# Mutating a minibinder against MazF2

The target is the bacterial mRNA interferase MazF2.

Target sequence: MTSKSFLIIQANEFNRSKINTVIVAVITSNLALASAPGNVHLGSRSSGLPKESVVNISQLITIDRRFLTERIRPIEPQKMKEVEAGIRLVLAL

Starting binder: VSLSSLPKDSGGKSALELAVELIDEAYADDPNNPETSEFSRWAKKGEDLRGTIFRASDELLEQ

Backbone model:
């Protein structure tokens, strides 16, 4: 059995709404992706994940919120600002 | 682009606030109510979940 980790990037007003989906960025342990512009490295200690990981801002997906079954922890605010910048890069905003 | 060119709603609601109200109306009686999910439980506690890591645990393989 495998599990996947995701970073919540949807605005909190939508998270608190009744919408049945949530917009997330995929988190991967494939560290080769850390060098891609806009992607964000996460250390295992600070993220609470078992391995060093990368937030892949090229994989922004919408999933049913019922798939998100375990809350881990928030990332550091500085890391979130890097994620935000990467999203703007990828979406040409 | 200036947001001042968008129609102002009655009562001074922001575009985000209006969008959320329309969403809540659209899903008010959805039989697939997401309010029972773990994500929704955390959101109802008032926690700001943007920037939080979640795991999608144990998805059974299609057989």
């Amino acid at each position: 059995m495998t599990s996947k980790s995701f970073l919540i990037i949807q605005a909190n007003e939508f998270n608190r709404s009744k919408i049945n989906t949530v917009i997330v960025a995929v988190i991967t342990s494939n560290l080769a992706l850390a060098s891609a512009p806009g992607n964000v490295h996460l250390g295992s200690r600070s993220s609470g994940l078992p391995k060093e990981s990368v937030v892949n801002i090229s994989q922004l997906i919408t999933i049913d919120r019922r798939f998100l079954t375990e809350r881990i922890r928030p990332i550091e605010p500085q890391k979130m600002k890097e994620v935000e910048a990467g999203i703007r890069l990828v979406l040409a905003l | 682009v200036s947001l001042s060119s968008l129609p102002k709603d009655s009562g001074g609601k922001s575009a985000l606030e209006l969008a959320v109200e329309l969403i809540d109306e659209a899903y008010a009686d959805d039989p697939n109510n997401p309010e029972t999910s773990e994500f929704s439980r955390w959101a109802k506690k008032g926690e700001d979940l943007r920037g939080t890591i979640f795991r999608a645990s144990d998805e059974l393989l299609e057989q």

All structures and changes in binding described here come from computational prediction, not from measurement.

## 1. L to Y at position 60

This variant is expected to be a stronger binder and becomes the best design so far. In the binder's third helix, L60 has no steady partner, whereas Y60 rests against target K4, F6, I63 and F67. The larger ring probably reaches an aromatic patch that leucine misses. Nearby, binder E59 and Q63 also meet target F67.

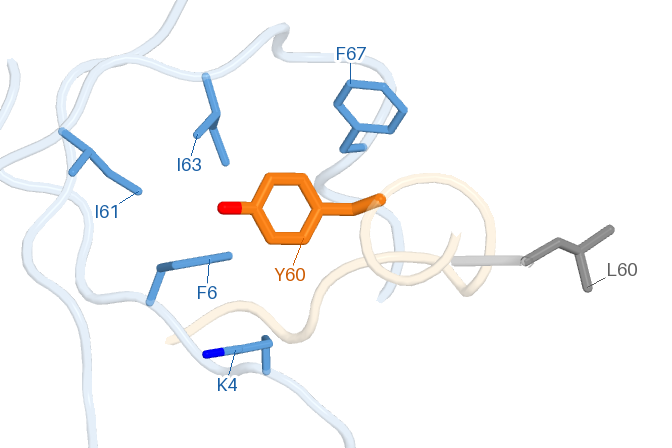
L to Y at position 60, with the old side chain gray, the new one orange, and target K4, F6, I61, I63 and F67 blue. Dashes in these pictures mark polar contacts in a single prediction; the discussion ignores those that don't recur across predictions.

## 2. T to V at position 52

Predicted binding stays about the same, so the mutation is set aside. This strand position keeps its backbone hydrogen bond to target I8. Valine, similar in shape to threonine but nonpolar, touches target R71 and P74 as well as R73, with no evident benefit.

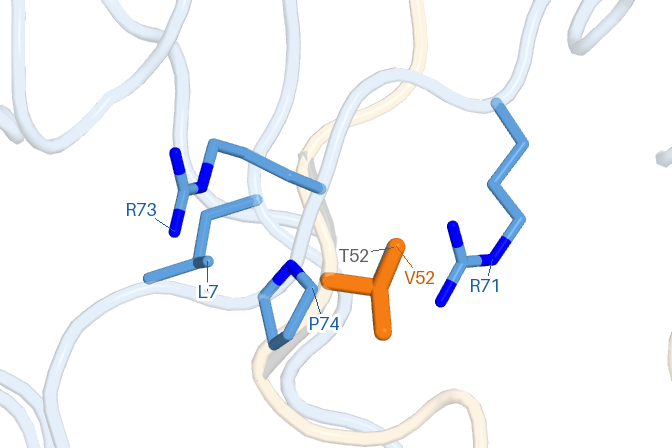
T to V at position 52, beside target L7, R71, R73 and P74.

## 3. S to A at position 10, E to R at 35, T to V at 52

Together these bring no clear predicted change and are not kept. Binder loop position 10 makes no steady contact either way, and V52 behaves as before. In another loop, R35 puts a positive charge near target K18, while binder E59 gains a salt bridge to target R66. These effects may cancel, or each may be small.

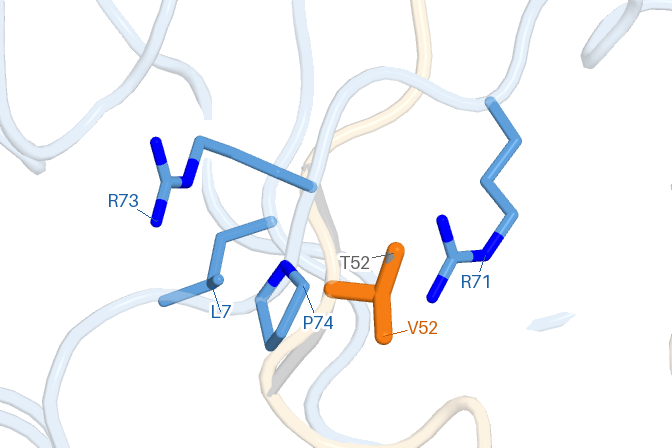
T to V at position 52, with target L7, R71, R73 and P74.

## 4. L to V at position 16, P to A at 34, T to V at 52

The result is a predicted gain, and all three mutations carry forward. In the first helix, V16 keeps target E13 but lets go of F14, which binder A19 now touches. In the loop, A34 keeps target R65 but leaves K18, which forms a salt bridge with binder E35.

V52 made little difference alone, so the gain probably involves the other mutations or the combination. Smaller side chains may let the helix and loop settle differently.

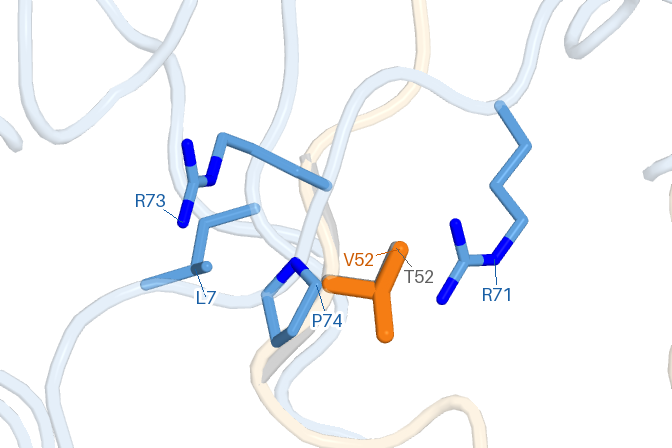
Target L7, R71, R73 and P74 around the mutation of T to V at position 52.

## 5. L to N at position 3

Binding is expected to be much the same, and L3 stays. Neither side chain holds a contact with the target from this loop near the binder's N terminus. Binder A34 gains a backbone hydrogen bond to target K18, which this mutation does not readily explain.

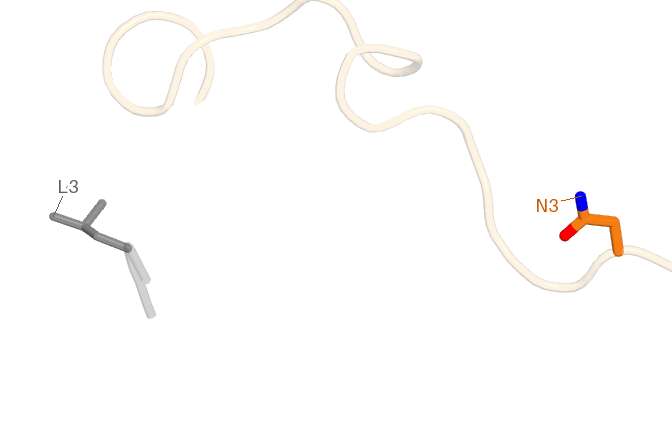
L to N at position 3, with no target residue close enough to draw.

## 6. V to H at position 20, G to W at 51, F to Q at 54

This variant is expected to be a weaker binder and is dropped. In the first helix, H20 trades target E13 and F14 for R16 and S17. On the strand, W51 reaches target M80 and E84, against which binder R50 no longer packs. Q54 puts a polar amide where phenylalanine covered the hydrophobic target residues I8 and L68. Poorer nonpolar packing and crowding of R50 are both plausible causes.

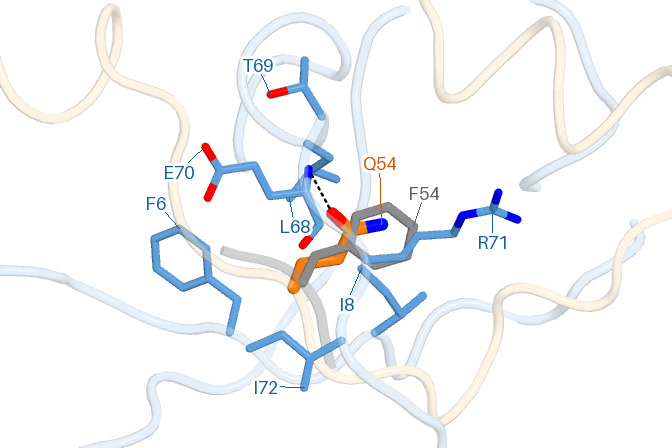
F to Q at position 54, among target residues including I8, L68, E70 and R71.

## 7. G to F at position 51

Predicted binding is level with the best design so far, which retains glycine. F51 preserves the strand's backbone bonds and adds packing against target L7, I9, I75, M80, V83 and E84. However, binder R50 loses hydrogen bonds to target I9 and N12, and binder D48 loses its salt bridge to target R16. The new packing may only compensate for disturbing that loop.

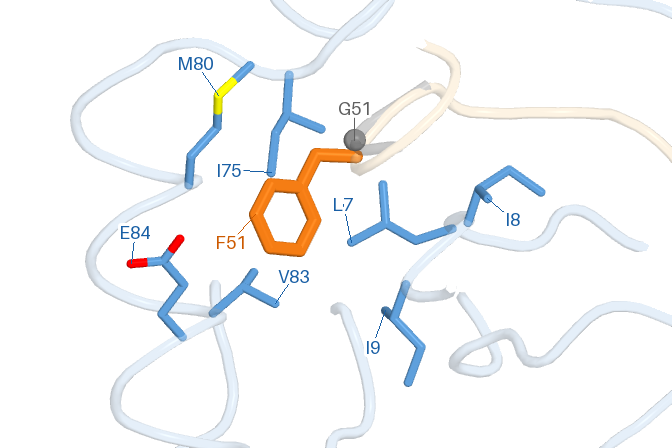
G to F at position 51, near target L7, I9, I75, M80, V83 and E84.

## 8. N to V at position 32

Neither a gain nor a loss is predicted, and the mutation is not adopted. Binder N32 only grazes target N20 and R66, and valine has no lasting contact, so this loop position seems to have little to lose.

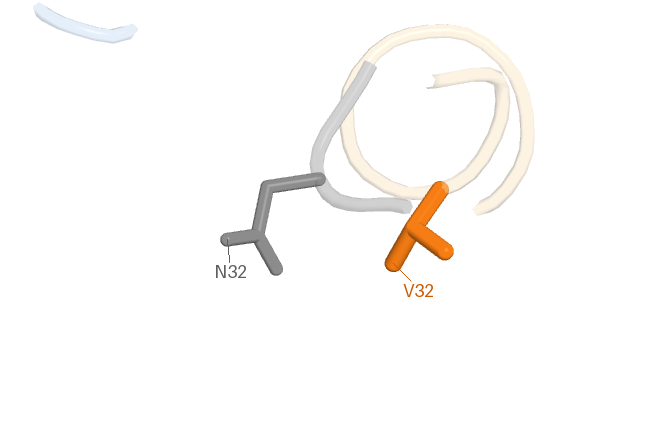
N to V at position 32, with no target residue within drawing range.

## 9. W to L at position 42

A predicted gain makes this the best design so far. In the second helix, leucine lies against target R71 just as tryptophan did. The differences appear elsewhere: binder N32 meets target N20, binder E35 moves from target K18 to R65 and R66, and binder A34 and S40 lose their contacts with target R65. A smaller side chain may let this region reseat, though the contacts give no clear explanation.

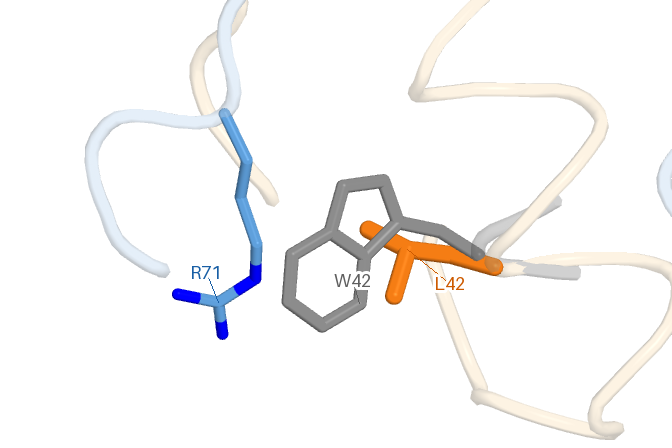
W to L at position 42, next to target R71.

## 10. L to N at position 3

Repeated with L42 in place, this mutation again leaves predicted binding about the same and is not kept. The position still has no steady contact with the target.

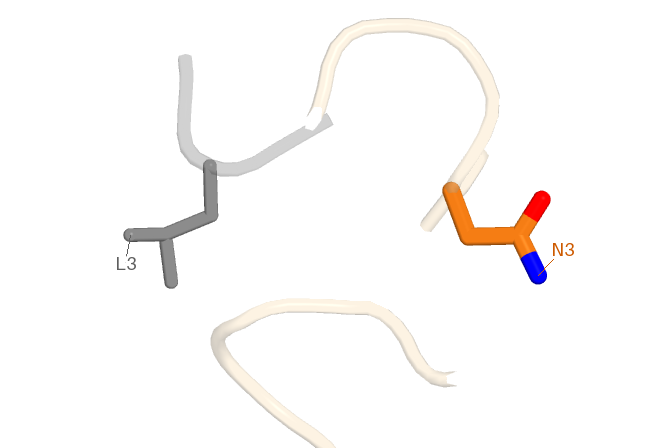
L to N at position 3, too far from the target for any of its residues to appear.

## 11. E to K at position 62

The variant is expected to bind about as well as the best design so far, so E62 remains. Neither residue engages the target from this spot in the third helix, which probably explains why reversing the charge matters little.

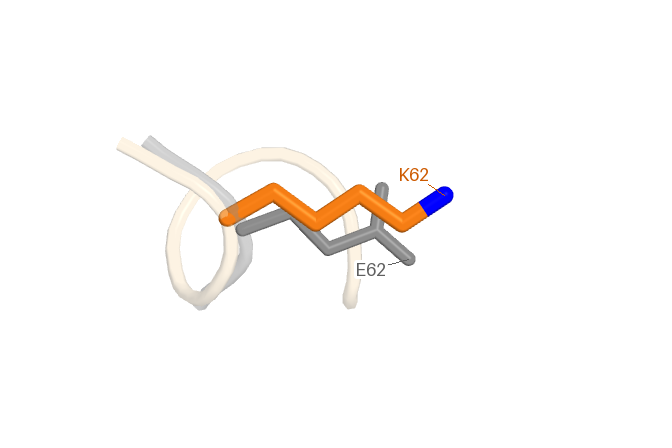
E to K at position 62, with no target residue near enough to show.

## 12. S to A at position 10, G to D at 11, Y to F at 60

These mutations give a predicted loss and are discarded. Binder loop positions 10 and 11 lack steady target contacts before and after. F60 keeps tyrosine's partners, target K4, F6 and F67, and adds I63, so its contacts do not explain the result. The missing hydroxyl could matter, as could replacing a flexible loop glycine.

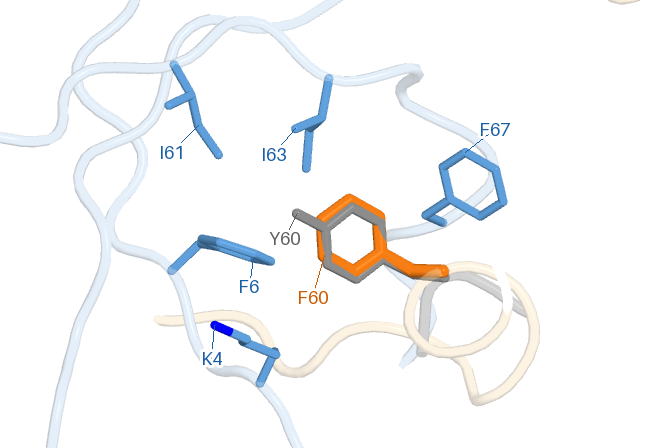
Y to F at position 60, with target K4, F6, I61, I63 and F67.

## 13. A to V at position 56

Little changes in predicted binding, and alanine is retained. On the strand, V56 keeps the backbone bond to target K4 and the contact with F6. It also packs against K4, while binder Y60 stops doing so, perhaps an even exchange.

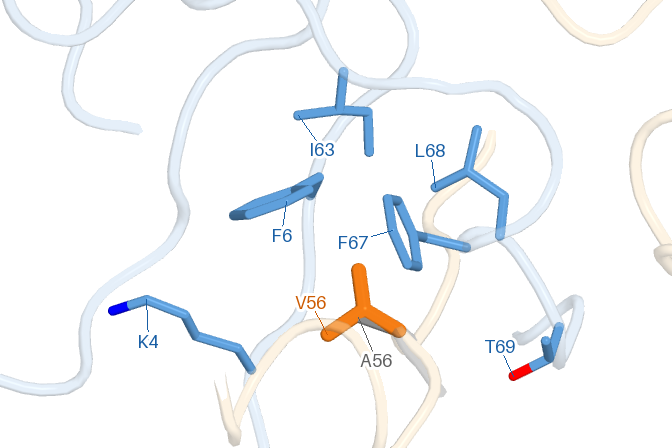
A to V at position 56, near target residues including K4, F6 and F67.

## 14. V to E at position 20, R to E at 50, L to M at 61

This variant is expected to be a much weaker binder and is rejected. From the loop before the strand, binder R50 forms a salt bridge with target E84, bonds to the backbone of I9, and lies along Q10 and M80. E50 loses these interactions and brings a negative charge close to E84.

Binder E20 also gives up target F14, and M61 gives up target S3. The charge reversal is a likely contributor, but it is not tested alone.

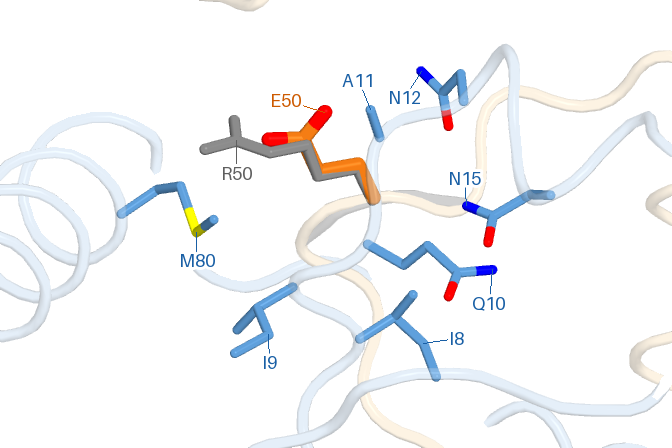
R to E at position 50, with target residues including I9, Q10, N12 and M80.

## 15. L to D at position 61

Predicted binding holds steady, and leucine stays. In the third helix, L61 leans on target S3 and K4, which aspartate only brushes. Binder D58 gains a hydrogen bond to target S3, so the lost packing may be either minor or offset.

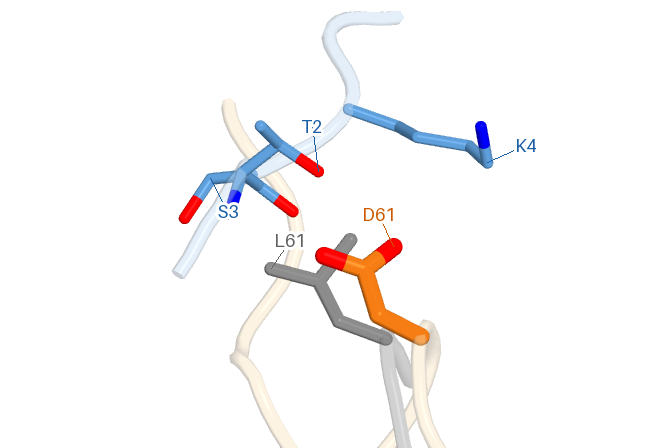
L to D at position 61, beside target T2, S3 and K4.

## 16. G to N at position 51

No real difference in binding is predicted, and the mutation is left out. N51 maintains the backbone bonds to target I8 and I75 and adds a contact with M80. As with phenylalanine, a side chain here seems tolerated but offers no advantage.

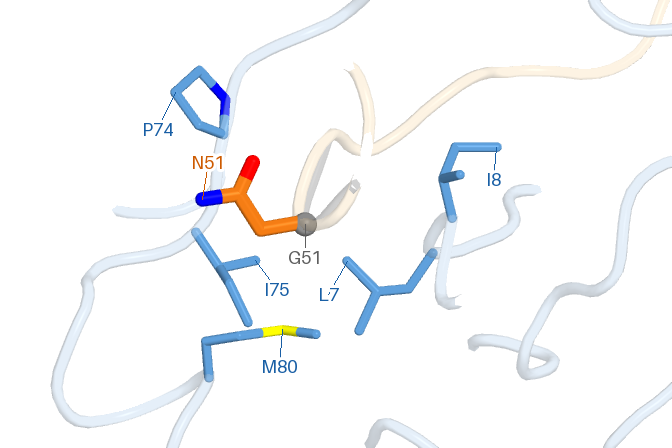
G to N at position 51, with target L7, I8, P74, I75 and M80.

## 17. F to W at position 39, F to E at 54, R to L at 55

A large predicted loss rules this variant out. In the second helix, W39 loses phenylalanine's contacts with target I8 and N15 and its backbone bond to L68. On the strand, E54 sets a charge against the nonpolar target residues I8 and L68, and L55 cannot form arginine's salt bridge to target E70. Each change could be costly, and their shares cannot be separated.

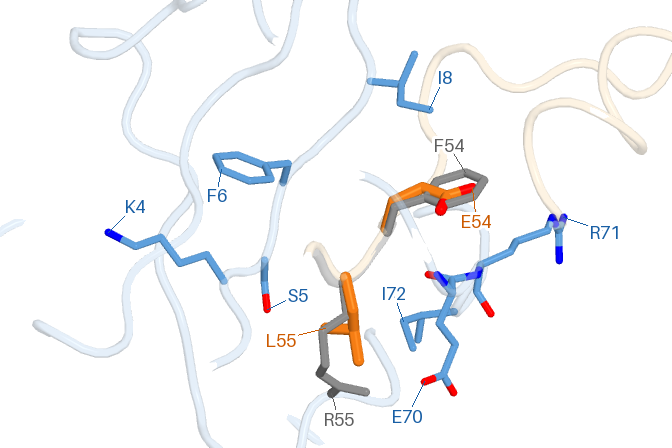
R to L at position 55 and F to E at 54, near target S5, F6, I8, E70, R71 and I72.

## 18. G to I at position 51, I to F at 53, A to L at 56

The design is expected to be a far weaker binder, so none of these strand mutations is kept. I51 loses the backbone bond to target I8. F53 leaves target L49 and reaches L7 and L42, while L56 adds target F67. The extra bulk may strain the pairing between binder and target strands, although no single mutation can be blamed.

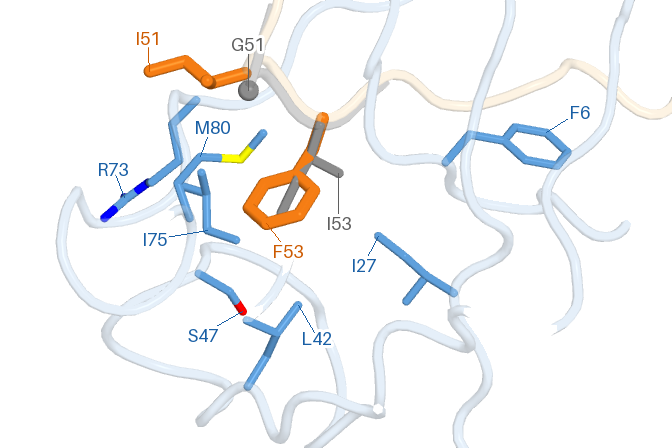
I to F at position 53 and G to I at 51, among target I27, L42, S47, R73, I75 and M80.

## The best design and what MazF2 wants

Variant 9 is the best overall and is expected to be a much stronger binder than the start. It carries L to V at position 16, P to A at 34, W to L at 42, T to V at 52 and L to Y at 60.

Final binder: VSLSSLPKDSGGKSAVELAVELIDEAYADDPNNAETSEFSRLAKKGEDLRGVIFRASDEYLEQ

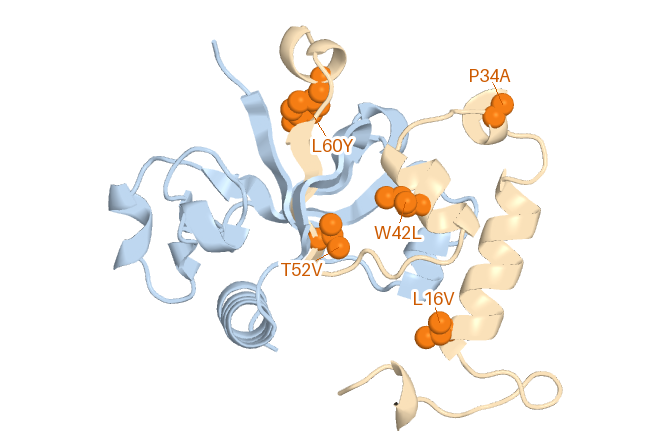
The final complex, with the target pale blue, the binder pale orange, and side chains that differ from the start as orange spheres.

The predictions favor a binder strand, positions 51 to 56, whose backbone bonds to target K4, F6 and I8 on one side and the stretch from T69 to I75 on the other. Small residues suffice at binder positions 51 and 56, with branched nonpolar V52 and I53 between them. Binder F39 and F54 cover target I8 and L68, while binder R50 and R55 pair with target E84 and E70. Support for keeping F39, R50, I53, F54 and R55 comes only from contacts and combined mutations.

Around this core, the predictions favor nonpolar residues at binder positions 19, 20 and 23 against target F14. The clearest evidence, from single mutations, supports tyrosine at 60 against target F6 and F67, and leucine over tryptophan at 42. The combined mutations argue against acidic residues near target E84, polar replacements at binder positions 20 and 54, and several bulky additions to the strand at once, even when those add contacts.